# A minibinder against molybdenum cofactor guanylyltransferase

The starting design is a 65-residue minibinder that lays its third strand along a loop of molybdenum cofactor guanylyltransferase from Nevskiaceae. All structures and binding effects here are computed and would need testing by experiment.

Target: MHKTSSQHPLSSAAVAPEQRVSPCGNGTVTGVILAGGQGARMGGRDKGLIEYKGRPLVEHQLELLRPQVGALMISANRNLDRYAVYGVPVVSDATPDFRGPLAGMLAALRAARTPWVVCVACDTLGLPGTLVECLLDSAKEENSSAAYVADASGAQYTVCALHTTLADPLDDALRHGRRAVREFLGAQRAARSLLAGTQLHNLNSLLPATETPSC

Starting design: SAEALKRFEGSQIDILEMEPLEGTNFVYFVLEIRRGGRTIERAVLVPKSELPEYLEAIEAWNRAN

Predicted starting complex, target first:
């Protein structure tokens, strides 16, 4: 309620004042960096800690998201003390039986205190400063509880927005052994958010398709 | 980039691994950084387009340190 001196009855969705060019982000969103990769092509190293331009990948994503969101967290299952130095909550998968990116997304949805979570895979480079706005606008336009990004090369399902009401459906998918983010987002009728003029770079493994779960 | 090497001030740098990542614009490095009697390893990603400059920068760094 600070500095809302007029007490106008209009909703809290009123247009932000001129000072909103400050680094304060969207207060309805928690940004989550998904740092739970095995890094098989990189000797099993933790992908979030591999350096690009002198800093770990997770640092790049924290800098990207901080001005766009109201809260931040990191999803990780190892090197928790290393991730803790960034001063944001570190959440781990709820059970060792859950695997893959959906497990990290569920942990984030359960821990978030905002209605929306935006997930970013730590190794997806080139994301724009308008990412969160684009995702939420697409979800709202389609009246959907979820959205994912796409660029010229296709969909990037591990860069997505999820409404926290999706926690129970996601838990159910994991309990039934479903691990594919694409399939979950499809079942939720997630909106597609095209990042025109953006080229994303992903460090995904080049292993044969049979390594990827059939879903 | 050469600017990123400044965090290793006072060290010698050996390349332990250099692997192009197929299907991406990156080369994966594992560097051994030695200063005094202490040795550490760092995994680093370098854009393929910057590879010649990066290799030259490491050599110049070792000469200067």
């Amino acid at each position: 309620m600070h500095k809302t001196s007029s007490q106008h009855p209009l909703s809290s969705a009123a247009v932000a004042p001129e000072q909103r060019v400050s680094p304060c982000g969207n207060g309805t969103v928690t940004g989550v960096i998904l740092a739970g990769g095995q890094g098989a092509r990189m000797g099993g190293r933790d992908k979030g800690l591999i350096e690009y331009k002198g800093r770990p990948l997770v640092e790049h994503q924290l800098e990207l998201l901080r001005p766009q969101v109201g809260a931040l967290m990191i999803s990780a299952n190892r090197n928790l003390d290393r991730y803790a130095v960034y001063g944001v909550p570190v959440v781990s998968d709820a059970t060792p039986d859950f695997r893959g990116p959906l497990a990290g997304m569920l942990a984030a949805l359960r821990a978030a205190r905002t209605p929306w979570v935006v997930c970013v895979a730590c190794d997806t480079l080139g994301l724009p400063g308008t990412l969160v706005e684009c995702l939420l606008d697409s979800a709202k336009e389609e009246n959907s509880s979820a959205a994912y990004v796409a660029d010229a090369s296709g969909a990037q399902y591990t860069v997505c927005a999820l409404h926290t009401t999706l926690a129970d459906p996601l838990d159910d998918a994991l309990r039934h052994g479903r691990r594919a983010v694409r399939e979950f987002l499809g079942a939720q009728r997630a909106a597609r958010s095209l990042l025109a003029g953006t080229q994303l770079h992903n460090l995904n493994s080049l292993l044969p398709a049979t390594e990827t779960p059939s879903c | 980039s050469a600017e990123a090497l400044k965090r290793f001030e006072g060290s010698q740098i050996d390349i332990l691994e250099m692997e192009p990542l197929e299907g991406t614009n990156f080369v994966y490095f594992v560097l051994e950084i030695r200063r005094g009697g202490r040795t550490i390893e760092r995994a680093v990603l370098v854009p393929k387009s910057e590879l010649p400059e990066y290799l030259e920068a490491i050599e110049a760094w070792n000469r200067a340190n």

Binder Ala43 and Leu45 form backbone hydrogen bonds with target Glu51, which also makes salt bridges with binder Arg7 and Arg42. Binder Phe26 and Leu45 cover a largely hydrophobic patch that includes target Ile50, Tyr52 and Leu203. Every substitution is made in the binder, starting from the working design, the best so far.

## Y28F

Problem: What does removing this hydroxyl from strand 2 do?

Solution: Y28F is predicted to improve binding and enters the working design. Tyr28 hydrogen-bonds to target Arg45 and the Met42 backbone. Phe28 gives up those bonds but rests against Ile50 as well as Met42, suggesting that nonpolar packing matters more here.

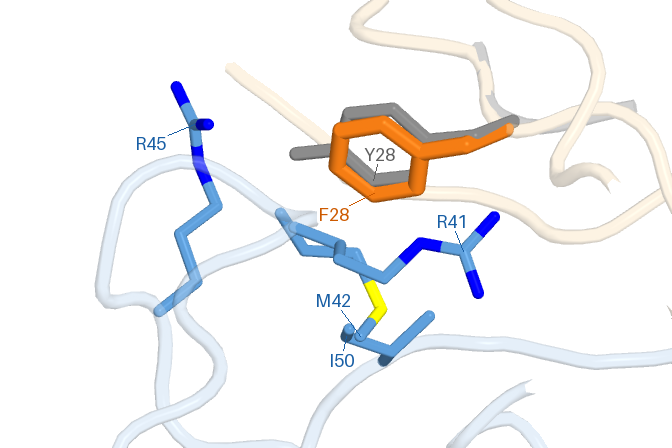
Y28F, old side chain gray and new orange, with target Met42, Arg45 and Ile50 in blue. Here and below, any dashes link polar atoms that lie close in one sampled model; the text goes by what most predictions agree on, which may be fewer bonds.

## F28I

Problem: Can a branched aliphatic side chain replace the ring?

Solution: F28I is computed to be unfavorable. Ile28 keeps target Met42 but misses Ile50, probably for lack of reach. Elsewhere, binder Leu21 gains contact with Met42, while binder Asn25 loses its hydrogen bond to target His201.

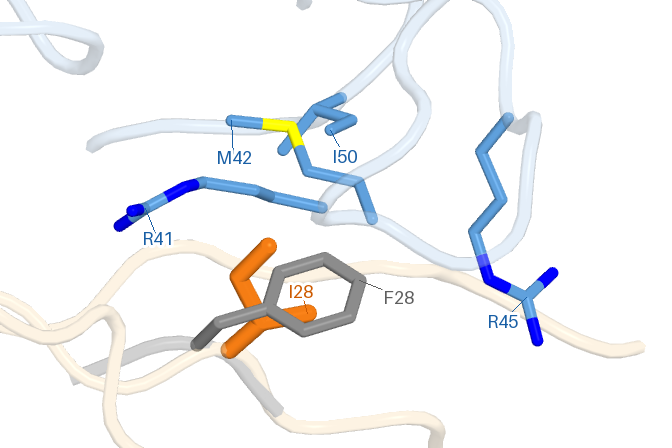
F28I beside target Met42 and Ile50.

## R7Y and L45F

Problem: How do aromatics fare in helix 1 and strand 3?

Solution: The calculation strongly disfavors R7Y with L45F and cannot place the mutant reliably. Losing Arg7's salt bridge to target Glu51 could be responsible, as could crowding where Leu45 meets target Ile50, Leu57 and Leu203.

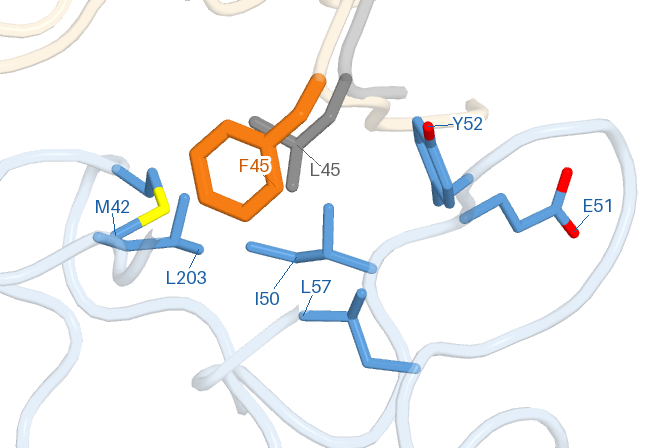
L45F, overlaid on the working design's pose, with target Ile50, Leu57 and Leu203.

## A43F

Problem: What happens when this strand 3 alanine gains a ring?

Solution: A43F is predicted to impair binding greatly. Phe43 keeps the backbone bond to target Glu51 but lies against Arg45 instead of Ile50. The binder shifts, and its Glu17 replaces Glu41 as Arg45's salt-bridge partner. The original arrangement seems to leave little room here.

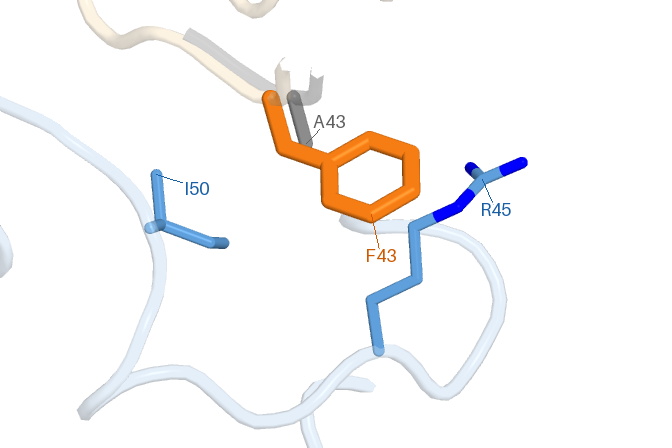
A43F in the mutant's pose, with target Arg45 and Ile50.

## E17A

Problem: Does this charge on strand 1 matter?

Solution: E17A leaves predicted binding about the same and is not kept. Glu17 only grazes target Arg45 and Ala17 makes no lasting contact, so little appears to be at stake.

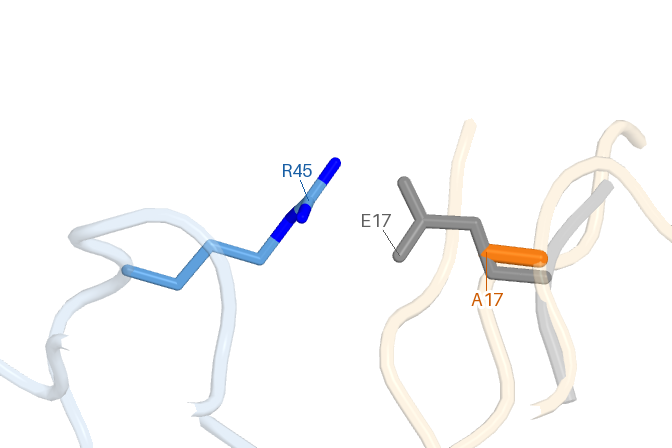
E17A near target Arg45.

## L21E, N25A and F26Q

Problem: What follows from altering strand 2 and the loop before it?

Solution: Together, L21E, N25A and F26Q are computed to be highly unfavorable, leaving the binder's placement uncertain. Polar glutamine may poorly replace Phe26 against target Tyr52, Leu125, His201 and Leu203. However, the side chains touching target Arg41 (Leu21) and bonding to His201 (Asn25) also change.

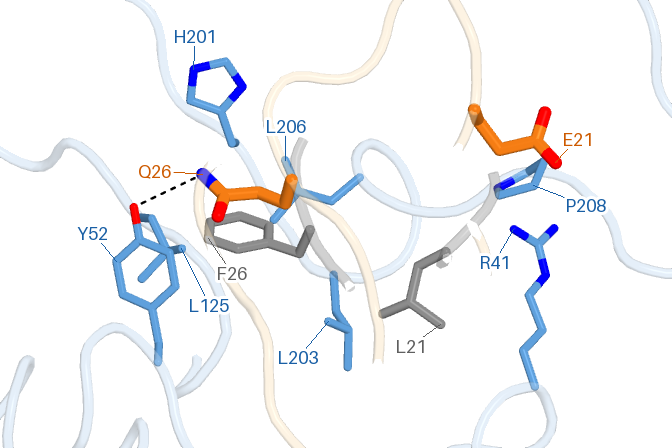
F26Q and L21E with target Arg41, Tyr52, Leu125 and Leu203.

## E22K, F26L and F28Y

Problem: How does a loop charge reversal combine with leucine and tyrosine on strand 2?

Solution: The calculation disfavors E22K, F26L and F28Y together. Lys22 loses Glu22's backbone bond to target Arg41, Leu26 retains only target Tyr52, and Tyr28 misses target Ile50. Thinner hydrophobic packing is a plausible cause.

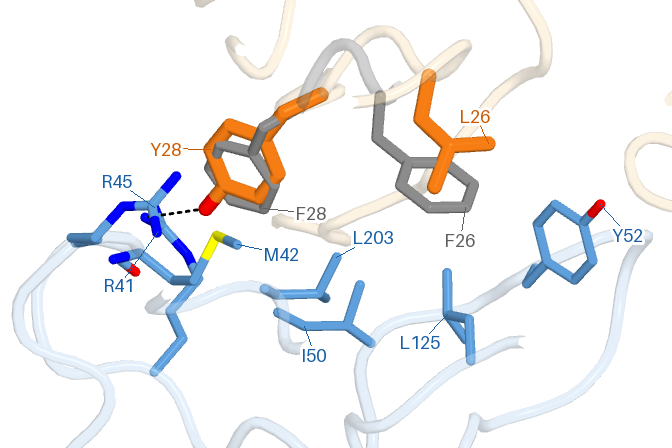
F26L and F28Y with target Met42, Ile50 and Tyr52.

## L45Y

Problem: Does tyrosine suit this strand 3 position?

Solution: L45Y is predicted to impair binding severely, and no dependable complex emerges. Leucine fits among target Ile50, Leu57 and Leu203, where a larger, rigid ring may disturb the backbone pairing with Glu51.

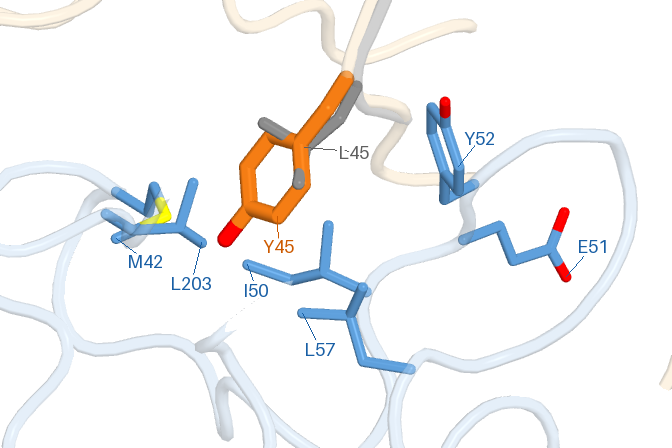
L45Y, overlaid on the working design's pose, with target Ile50, Glu51 and Leu57.

## R42Y and A43L

Problem: What if neighboring strand 3 residues become more hydrophobic?

Solution: R42Y with A43L is strongly disfavored by the calculation. Tyr42 trades the salt bridge to target Glu51 for a hydrogen bond and packing, while Leu43 touches target Arg45 as well as Ile50. Contacts with target Arg41, Gly54 and His201 disappear. Lost charge, added bulk or both may be responsible.

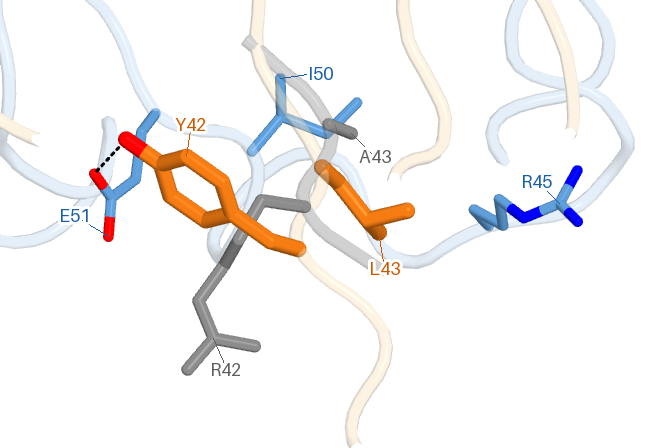
R42Y and A43L with target Arg45, Ile50 and Glu51.

## L21R, R42H and A43E

Problem: How does redistributing charge across the loop and strand 3 play out?

Solution: L21R, R42H and A43E are computed to be very unfavorable together, with no trustworthy pose. His42 probably cannot match arginine's salt bridge to target Glu51, and Glu43 would bring charge against target Ile50. Arg21 might also repel target Arg41.

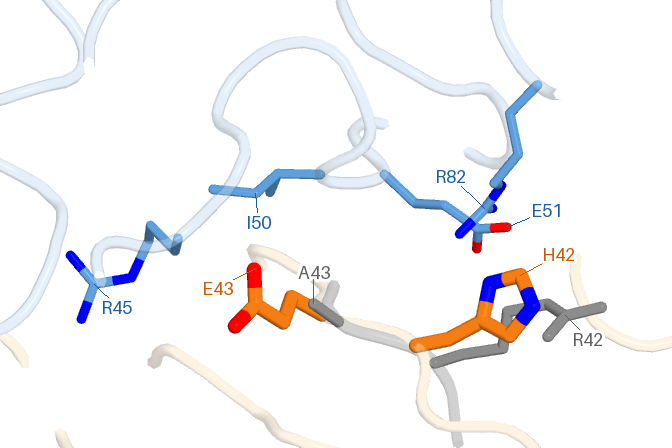
R42H and A43E with target Arg45, Ile50 and Glu51.

## L21A, L45F and P47D

Problem: What comes of trimming the loop leucine while adding a ring and an acid to strand 3?

Solution: L21A, L45F and P47D are predicted to impair binding sharply, and the mutant has no reliable placement. Leu21 ordinarily touches target Arg41, and Pro47 target Tyr52. Crowding by Phe45 would agree with L45Y, though this mutant cannot isolate it.

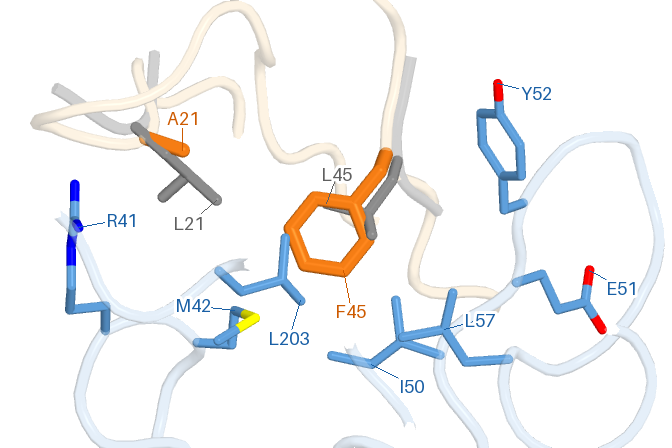
L45F and L21A, overlaid on the working design's pose, with target Arg41, Ile50 and Leu203.

## N25P and P47E

Problem: What if the loop gains a proline and strand 3 exchanges one for glutamate?

Solution: N25P with P47E is favored by the calculation, and both join the working design. Pro25 packs against target His201 where asparagine hydrogen-bonds, and Glu47 hydrogen-bonds to target Tyr52 where proline packs. Binder Leu45 also reaches Tyr52, although the loop lets go of target Arg41. A stiffer loop or closer engagement of Tyr52 could explain the gain.

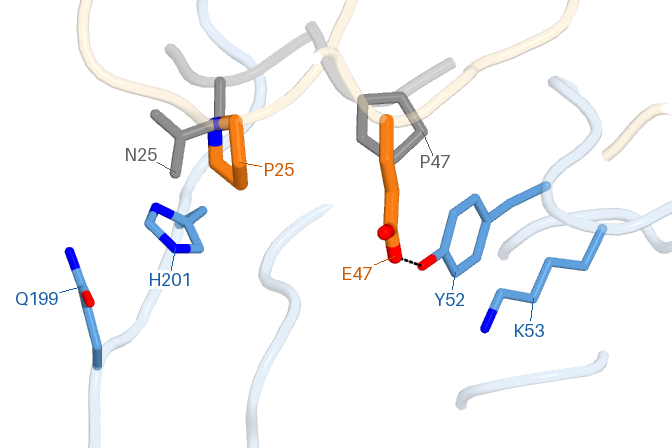
N25P and P47E with target Tyr52 and His201.

## E22P and E56R

Problem: What does replacing glutamates in the loop and helix 2 do?

Solution: E22P with E56R is computed to be roughly neutral, and neither is kept. Pro22 gains contact with target Leu206 while binder Phe26 loses target Leu203, perhaps an even trade. Position 56 has no stable contact either way.

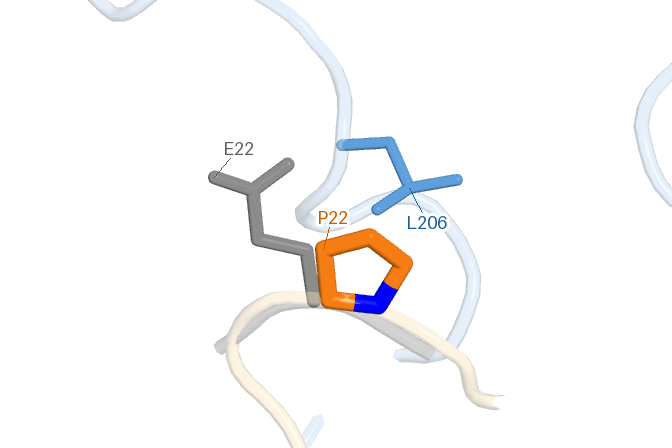
E22P beside target Leu206.

## F28N

Problem: Can a small amide serve at this strand 2 position?

Solution: F28N is predicted to impair binding greatly. Like isoleucine, asparagine keeps target Met42 and loses Ile50, and its polarity probably suits these nonpolar neighbors even less.

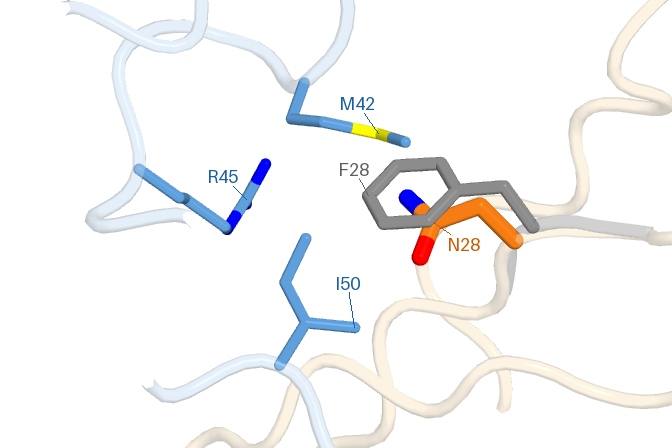
F28N with target Met42, Arg45 and Ile50.

## E9A, P25N and F28Y

Problem: How does restoring two starting residues combine with a loop alanine?

Solution: E9A, P25N and F28Y are jointly computed to be unfavorable. Tyr28 regains its hydrogen bonds to target Met42 and Arg45 but loses Ile50, and Asn25 merely brushes target His201. Neither Glu9 nor Ala9 steadily engages the target, so lost packing is the likelier cause.

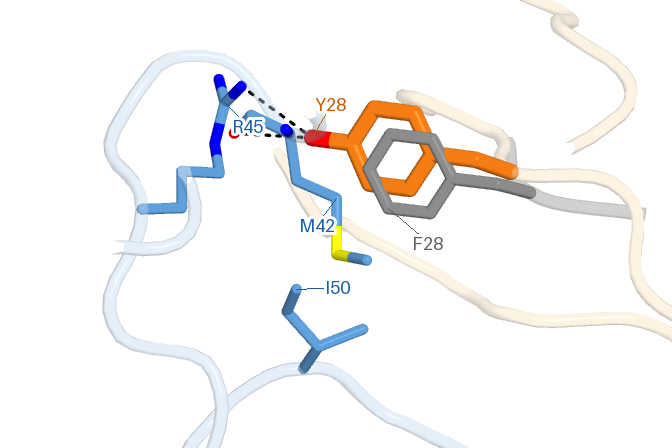
F28Y with target Met42, Arg45 and Ile50.

## S1D, A4S and I33V

Problem: What do modest changes near the N-terminus and in strand 2 bring?

Solution: S1D, A4S and I33V are together predicted to improve binding and are kept. Before and after, position 1 skims target Lys53, position 4 skims Lys53 and Gly54, and position 33 makes no lasting contact. Binder Glu47 adds packing against target Tyr52, but the contacts do not clearly explain the gain.

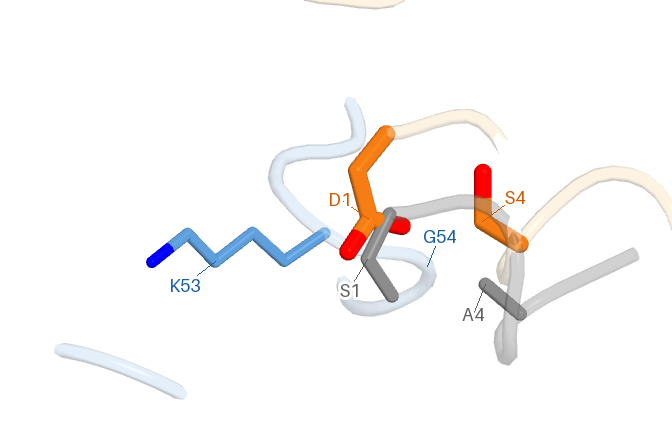
S1D and A4S near target Lys53 and Gly54.

## What this target wants

The best design carries S1D, A4S, N25P, Y28F, I33V and P47E. It is predicted to bind far better than the start, through a confidently modelled interface.

Final design: DAESLKRFEGSQIDILEMEPLEGTPFVFFVLEVRRGGRTIERAVLVEKSELPEYLEAIEAWNRAN

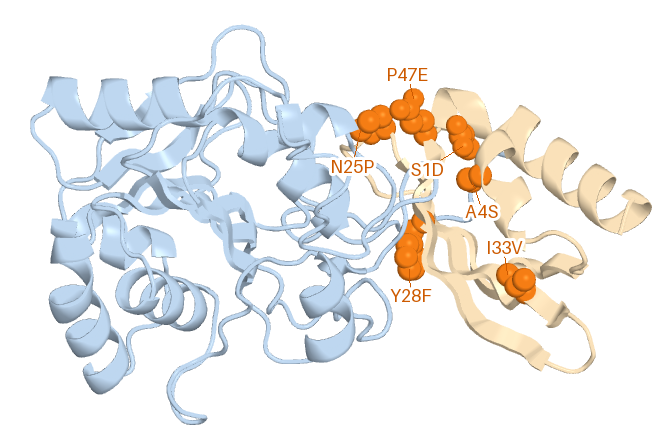
The final complex, target pale blue and binder pale orange, with substituted side chains as orange spheres.

The predictions favor a binder strand paired with the backbone of target Glu51, with a small alanine at 43 and an aliphatic leucine at 45. They prefer phenylalanine at 28, spanning target Met42 and Ile50.

The favored designs also keep Phe26 against target Tyr52 and Leu125, Arg7 and Arg42 paired with target Glu51, and Glu41 paired with target Arg45, though none is tested alone. Pro25 and Glu47 are favored as a pair, meeting target His201 and Tyr52.

The calculations argue against bulk at 43, aromatic rings at 45, and smaller or more polar side chains at 28, even one that adds hydrogen bonds.